The target is the dinitrogenase iron-molybdenum cofactor biosynthesis domain-containing protein of a Deltaproteobacteria bacterium: MKIAIPTFGPRVSPRFDCAPCLLLFTLENGKVVGSENFSLQSWDRLQRLEKLKELGVHTLICGAIDGHSAQVLEDSRVRVISWVAGEAGEALRRFLEGRLRSGAELCPPCRRGRRRAGNCCGQKKSNRGGSP

The starting design is a 63-residue minibinder: QASINFTAEELLYFSKGAFKYFSKNQLRLILRNAKRVRAKEPNARIKKELFNFIKKIKKILKQ

In silico complex, binder last:
Amino acid sequence: MKIAIPTFGPRVSPRFDCAPCLLLFTLENGKVVGSENFSLQSWDRLQRLEKLKELGVHTLICGAIDGHSAQVLEDSRVRVISWVAGEAGEALRRFLEGRLRSGAELCPPCRRGRRRAGNCCGQKKSNRGGSP
Amino acid sequence: QASINFTAEELLYFSKGAFKYFSKNQLRLILRNAKRVRAKEPNARIKKELFNFIKKIKKILKQ
Repeated sequence: MKIAIPTFGPRVSPRFDCAPCLLLFTLENGKVVGSENFSLQSWDRLQRLEKLKELGVHTLICGAIDGHSAQVLEDSRVRVISWVAGEAGEALRRFLEGRLRSGAELCPPCRRGRRRAGNCCGQKKSNRGGSP
Repeated sequence: QASINFTAEELLYFSKGAFKYFSKNQLRLILRNAKRVRAKEPNARIKKELFNFIKKIKKILKQ
């Protein structure tokens, strides 16, 4: 299983679309068995999405992410945990403990009105419920 | 209730991109974060940049 974290120095990048670097963690049996670091500085948004697909990323842990990018990733069965702020290592630790959730309540299916079937519950658009 | 804790540098980096993809509630969380960080910011230049960022978000929220 592979976890990707777009980074800004030691921290989760505040935005997915222009993050300068990407940390990739490989997990086996719930344990980190490897990591790699990639520069993304010359890449546009489409190239970033393609790289995540090529790497076989299962989960993206990121800061702010635009709706189109989130939709593309979900359509490719990539789990998106978004609006995360803080140290990348802390974000990973919380994820491994099962305690990391999206901070800005951007559930990808949560839009005005009822989402298409199989999507987020009707109250996830509230910003009150996103904090761990 | 929910809070986002971006640093001053992260907020100014965030400000470089478009805001149209974010909901008003999400922008209100960013605004709250930016106000807290600006209040504690000792560097006058960064404090001014944060003020300008706050103004930009407020303008969008009025639309």

The site is made of target loops that mix nonpolar residues (Phe8, Pro14, Ala64, Ile65, Trp83, Ala85) with charged ones (Arg11, Arg15, Asp66). The binder meets them with its N-terminal loop, helix 1, the following loop and helix 2. All structures and outcomes described here are computed predictions, with no experimental test behind them. Each step is compared with the parent sequence, meaning the best design up to that point.

Step 1, A2G+E9L+L29Q, is expected to hurt. In the parent sequence, loop residue Ala2 grazes target Gly103, Glu9 in helix 1 rests on target Phe8, and Leu29 in helix 2 has no lasting partner. The variant cannot be placed reliably on the target, and the loss cannot be assigned to any one replacement.

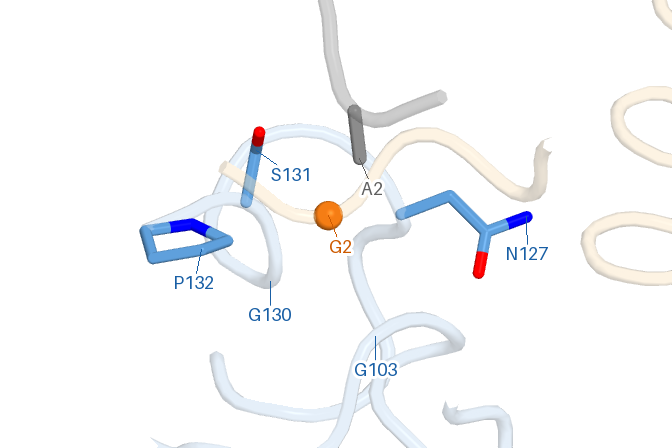
A2G overlaid on the parent pose near target Gly103, Asn127 and Pro132, with the old side chain gray, the new one orange and target residues blue. Each close-up shows one of several predicted models, with close polar atoms joined by dashes; the description keeps to bonds found in a majority of the models.

Step 2, E9D+F14V+N25V, is predicted to be damaging. Binder Phe14 in helix 1 lies against target Arg15 and Ala64, and its backbone hydrogen-bonds to that arginine, whereas binder Asn25 makes no steady contact. No dependable pose emerges. Shortening the side chains at positions 9 and 14 may remove useful packing, although their effects are not separated.

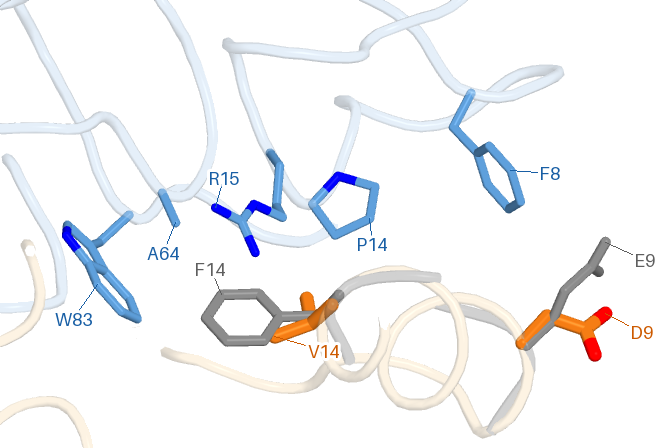
F14V and E9D overlaid on the parent pose, with target Phe8, Pro14, Arg15 and Ala64.

In step 3, A18V is expected to hurt. This residue, in the loop between helices 1 and 2, keeps its backbone hydrogen bond to target Arg15, but the binder shifts. Valine gains no contact, and its branched side chain may be harder for the loop to accommodate.

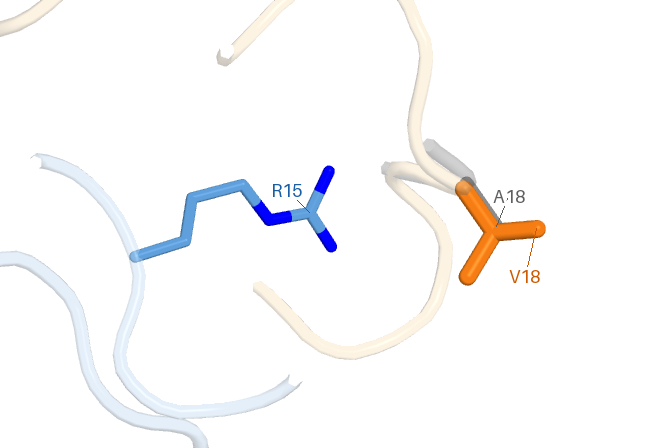
A18V beside target Arg15, with the parent binder overlaid on the new pose.

Step 4 introduces F14E, which is predicted to be severely damaging. The ring that lay against target Arg15 and Ala64 is gone, and the binder has no well-defined placement. Glutamate could in principle pair with arginine, so the result suggests that this spot needs nonpolar bulk more than a complementary charge.

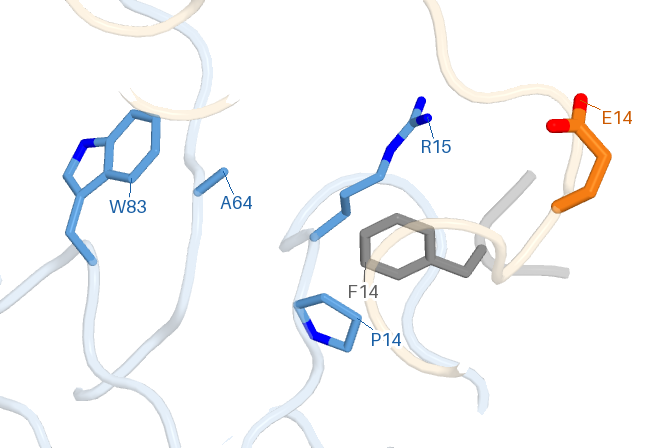
F14E with target Pro14, Arg15, Ala64 and Trp83.

Step 5, Q1F+N5Q+F22Y, is predicted to be tolerated, with no net gain. Unlike the original glutamine, binder Phe1 settles on the target, at Val84, Glu90, Ala91, Arg94 and Leu100. Binder Gln5 preserves the backbone hydrogen bond to target Arg11. In the connecting loop, Tyr22 keeps the packing on target Arg15, Ala64 and Ile65, reaches Asp66 and hydrogen-bonds to Asp17. The pose shifts, and binder Ile4 trades target Trp83 for Ala85. Added contacts thus need not improve a design, and the parent sequence is retained.

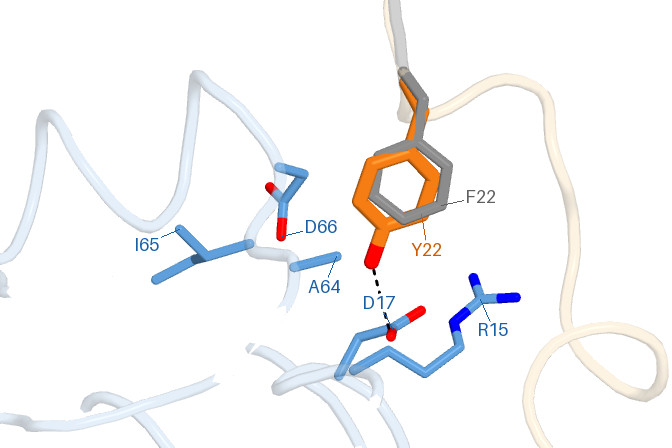
F22Y with target Arg15, Asp17, Ala64, Ile65 and Asp66, the parent binder overlaid on the new pose.

In step 6, E10A+F14L+G17D is expected to hurt badly. Binder Glu10 in helix 1 had formed a salt bridge with target Arg11 and leaned on Phe8 and Pro14, while the backbone of binder Gly17 had hydrogen-bonded to target Arg15. The variant has no credible pose. The lost charge pair, the missing ring at position 14 and a side chain in place of the loop glycine could each contribute.

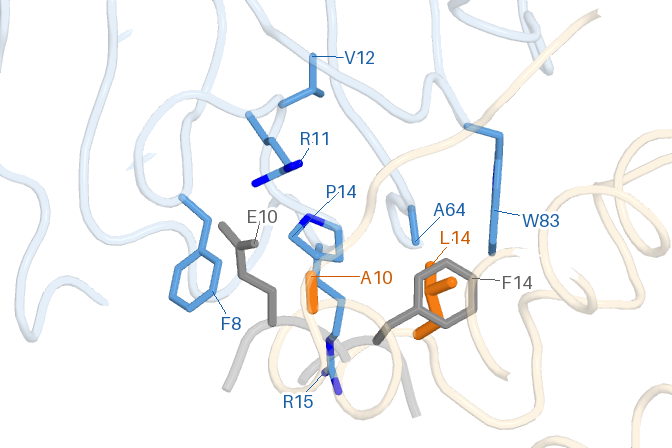
E10A and F14L with target Phe8, Arg11, Pro14, Arg15 and Ala64.

Step 7, Y13I, is expected to make little difference. Binder Tyr13 in helix 1 spans target Phe8, Pro14, Cys18 and Pro20 and hydrogen-bonds to the Cys18 backbone; isoleucine reaches only Phe8 and Pro14. In the shifted pose, binder Glu10 leaves target Phe8, and binder Gly17 loses its bond to target Arg15. A smaller hydrophobic residue apparently suffices here, but it is not carried forward.

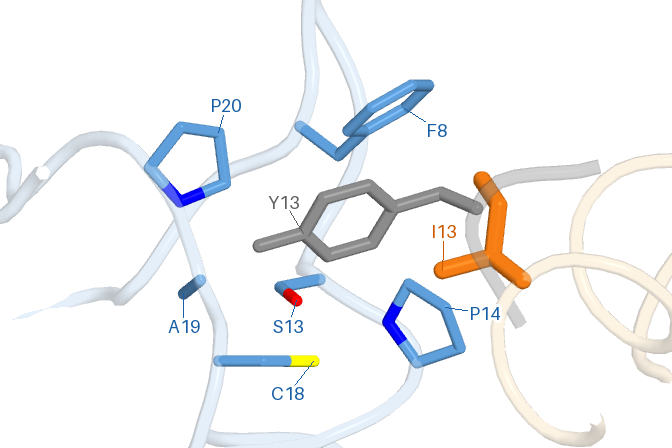
Y13I with target Phe8, Pro14, Cys18 and Pro20.

The replacement in step 8, F22M, is predicted to be damaging. Phenylalanine had covered target Arg15, Ala64 and Ile65, and with methionine the placement becomes uncertain. A flexible chain probably substitutes poorly for a flat, rigid ring on this surface.

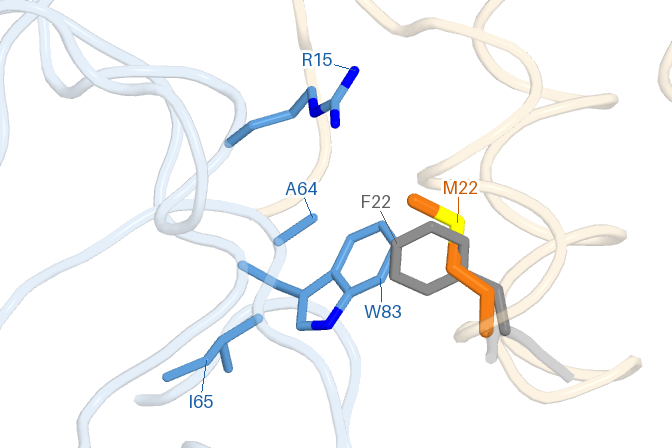
F22M with target Arg15, Ala64, Ile65 and Trp83.

Step 9, F6I, is expected to hurt greatly. Phe6, in the binder's N-terminal loop, sits against target Pro14 and Ala85, and the isoleucine variant yields no reliable complex. Hydrophobicity alone seems insufficient, perhaps because an aromatic face fits against proline better than a branched chain does.

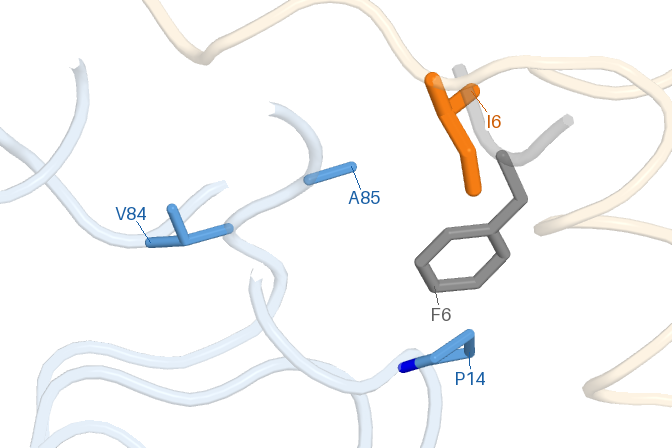
F6I with target Pro14, Val84 and Ala85.

In step 10, F22W is predicted to be damaging. Tryptophan retains the contacts with target Arg15, Ala64 and Ile65 and extends to Asp66, so the contacts alone do not explain the result. The pose shifts, which may mean that the larger ring fits only at a cost elsewhere.

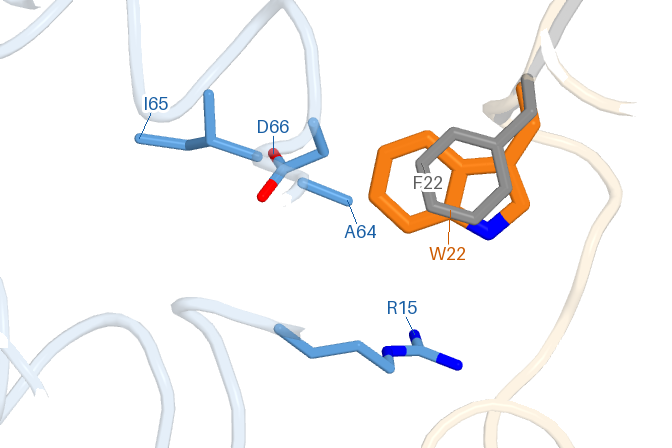
F22W with target Arg15, Ala64, Ile65 and Asp66, the parent binder overlaid on the new pose.

Step 11, L29I, is expected to help. Leucine at this helix 2 position had no persistent contact, whereas isoleucine rests on target Glu105 in an adjusted pose. Moving the branch point closer to the backbone may let the side chain meet the nonpolar stem of the glutamate. L29I enters the parent sequence.

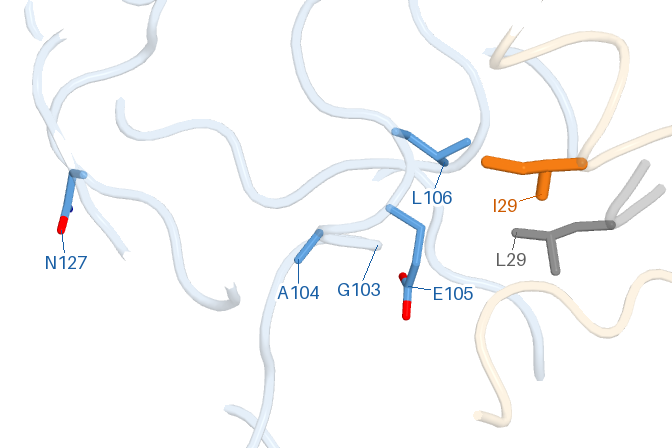
L29I with target Gly103, Ala104, Glu105 and Leu106.

Step 12, S3D+I4A+E10A, is predicted to be highly damaging. Binder Ser3 has no steady partner, but the alanines cut back both the Ile4 side chain that touched target Trp83 and the Glu10 side chain that paired with target Arg11. No trustworthy pose remains, and the individual effects are unresolved.

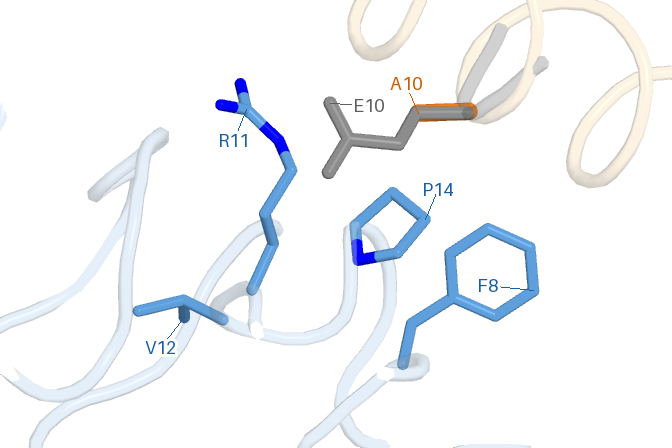
E10A overlaid on the parent pose, with target Phe8, Arg11, Val12 and Pro14.

In step 13, S3N is predicted to be tolerated without benefit. Although the pose moves, neither residue engages the target consistently, as would suit an exposed loop position. The parent sequence keeps serine.

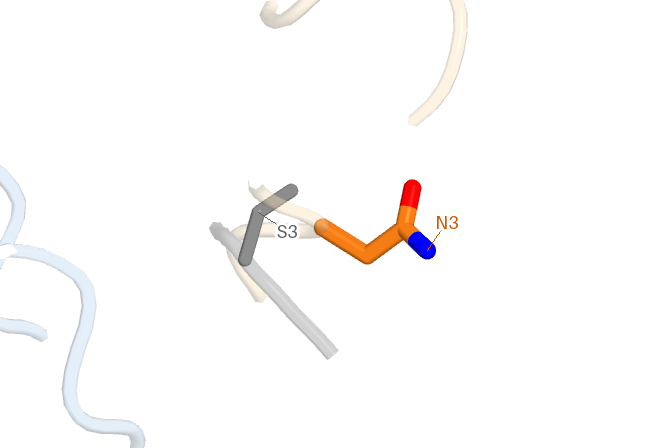
S3N with the parent binder overlaid on the new pose and no target residue near enough to draw.

Step 14, A18M, is expected to hurt severely. Alanine had bonded to target Arg15 through its backbone, and the methionine variant finds no convincing placement. Taken with A18V, this suggests that the connecting loop needs a small residue here.

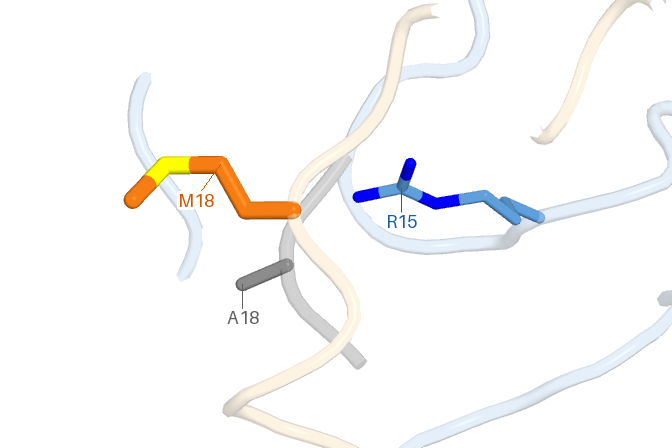
A18M beside target Arg15.

Step 15, E10R+Y13F+I29V, is predicted to be strongly damaging. It puts a positive charge where the binder had paired with target Arg11, removes the Tyr13 hydroxyl and shortens the side chain that met target Glu105. The pose is left undefined. Repulsion between the arginines is a plausible cause, though it is not isolated.

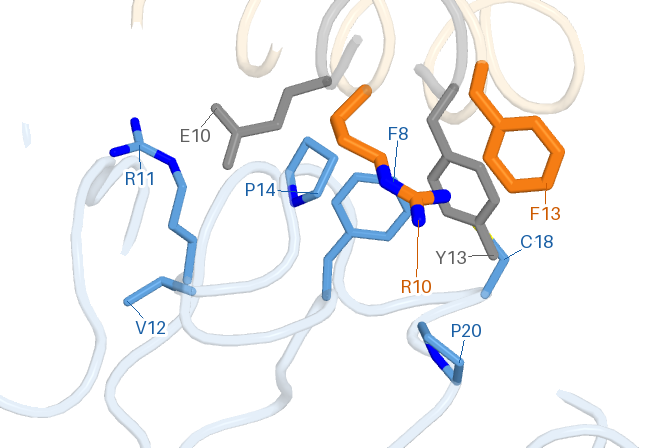
Y13F and E10R overlaid on the parent pose, with target Phe8, Arg11, Pro14, Cys18 and Pro20.

Step 16, F6W+Y13F+Y21M, is predicted to be strongly advantageous. Binder Trp6 stays on target Pro14 but gives up Ala85. Binder Phe13 keeps the packing on target Phe8, Pro14, Cys18 and Pro20 without the hydrogen bond. In the connecting loop, Tyr21 had touched target Arg45 and Asp66, and Met21 keeps only Asp66. These contacts do not account for the gain. A broader ring over the proline may contribute, but no single replacement can be credited. All three join the parent sequence.

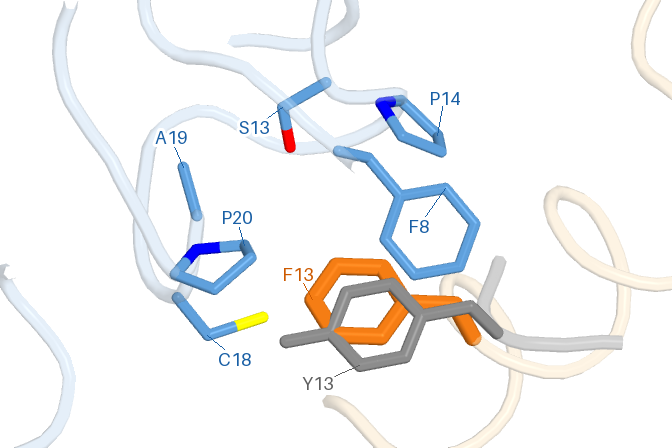
Y13F with target Phe8, Pro14, Cys18 and Pro20.

In step 17, F14M+N25A+N43S is expected to hurt. Binder Met14 maintains the parent's packing on target Pro14 and Arg15 and the backbone hydrogen bond, but loses Ala64. Binder positions 25 and 43 have no stable contact before or after, making the missing ring the likeliest, though unproven, cause.

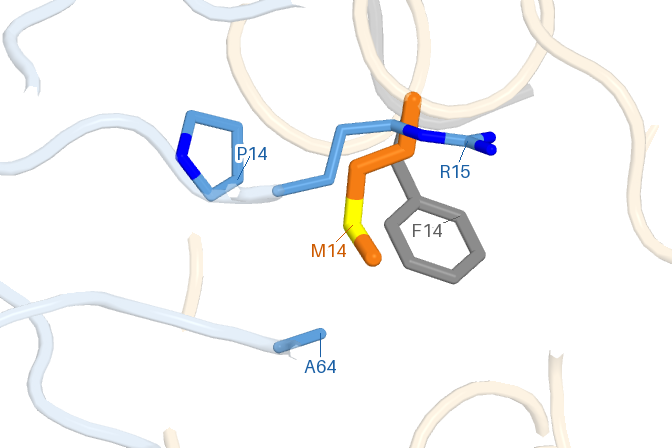
F14M with target Pro14, Arg15 and Ala64.

Step 18, W6V, is predicted to be very damaging. Valine loses the packing on target Pro14 and only brushes Arg11, Ala85 and Leu106. As the pose shifts, binder Phe22 exchanges target Trp83 for Asp66, and binder Ile29 picks up Trp83. Like F6I, this points to a need for an aromatic ring at position 6, and the replacement is dropped.

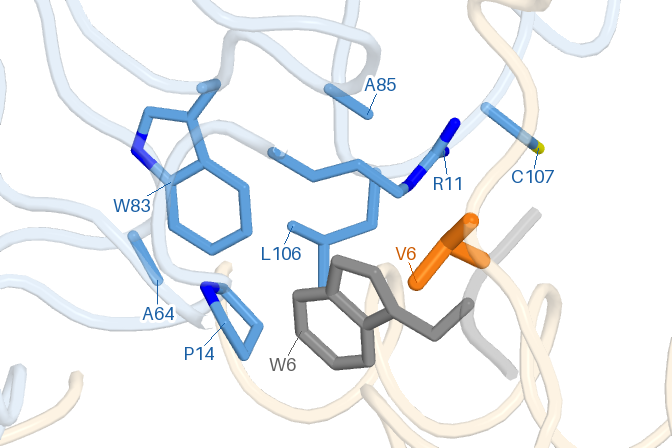
W6V with target Arg11, Pro14, Trp83, Ala85 and Leu106.

The best design comes from step 16, carries F6W+Y13F+Y21M+L29I, and is predicted to be far better than the start, with a confidently modelled interface: QASINWTAEELLFFSKGAFKMFSKNQLRIILRNAKRVRAKEPNARIKKELFNFIKKIKKILKQ

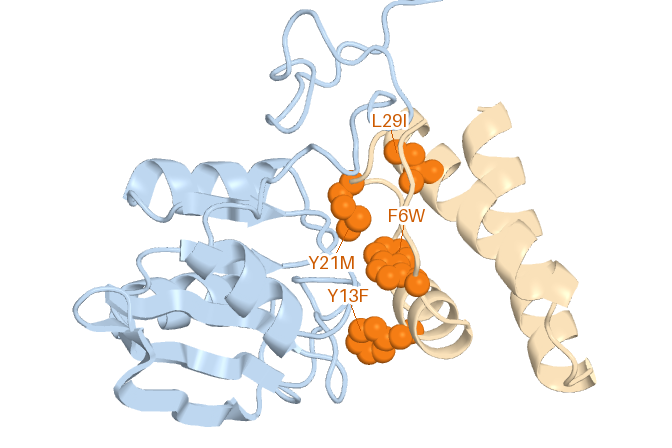
The whole final complex, with the target pale blue, the binder pale orange and side chains that differ from the start as orange spheres.

The predictions favor a binder that lays aromatic rings around target Pro14 and Arg15. These are tryptophan or phenylalanine at binder position 6, phenylalanine at 14, and phenylalanine at 22, where tyrosine is tolerated in combination with other replacements. Position 13 suits a hydrophobic side chain against target Phe8 and Pro14, and its hydrogen bond appears dispensable. Glutamate at 10 is favored opposite target Arg11, although that evidence comes only from combined replacements. A compact Gly17–Ala18 loop offers its backbone to target Arg15, while binder Gln26 and Ile30 rest on target Trp83. Isoleucine is preferred to leucine at 29, and methionine at 21 is supported only together with Trp6 and Phe13.

The predictions disfavor branched aliphatic residues at binder position 6, loss or reversal of the charge at 10, nonaromatic residues at 14, side chains larger than alanine at 18, and methionine or tryptophan at 22.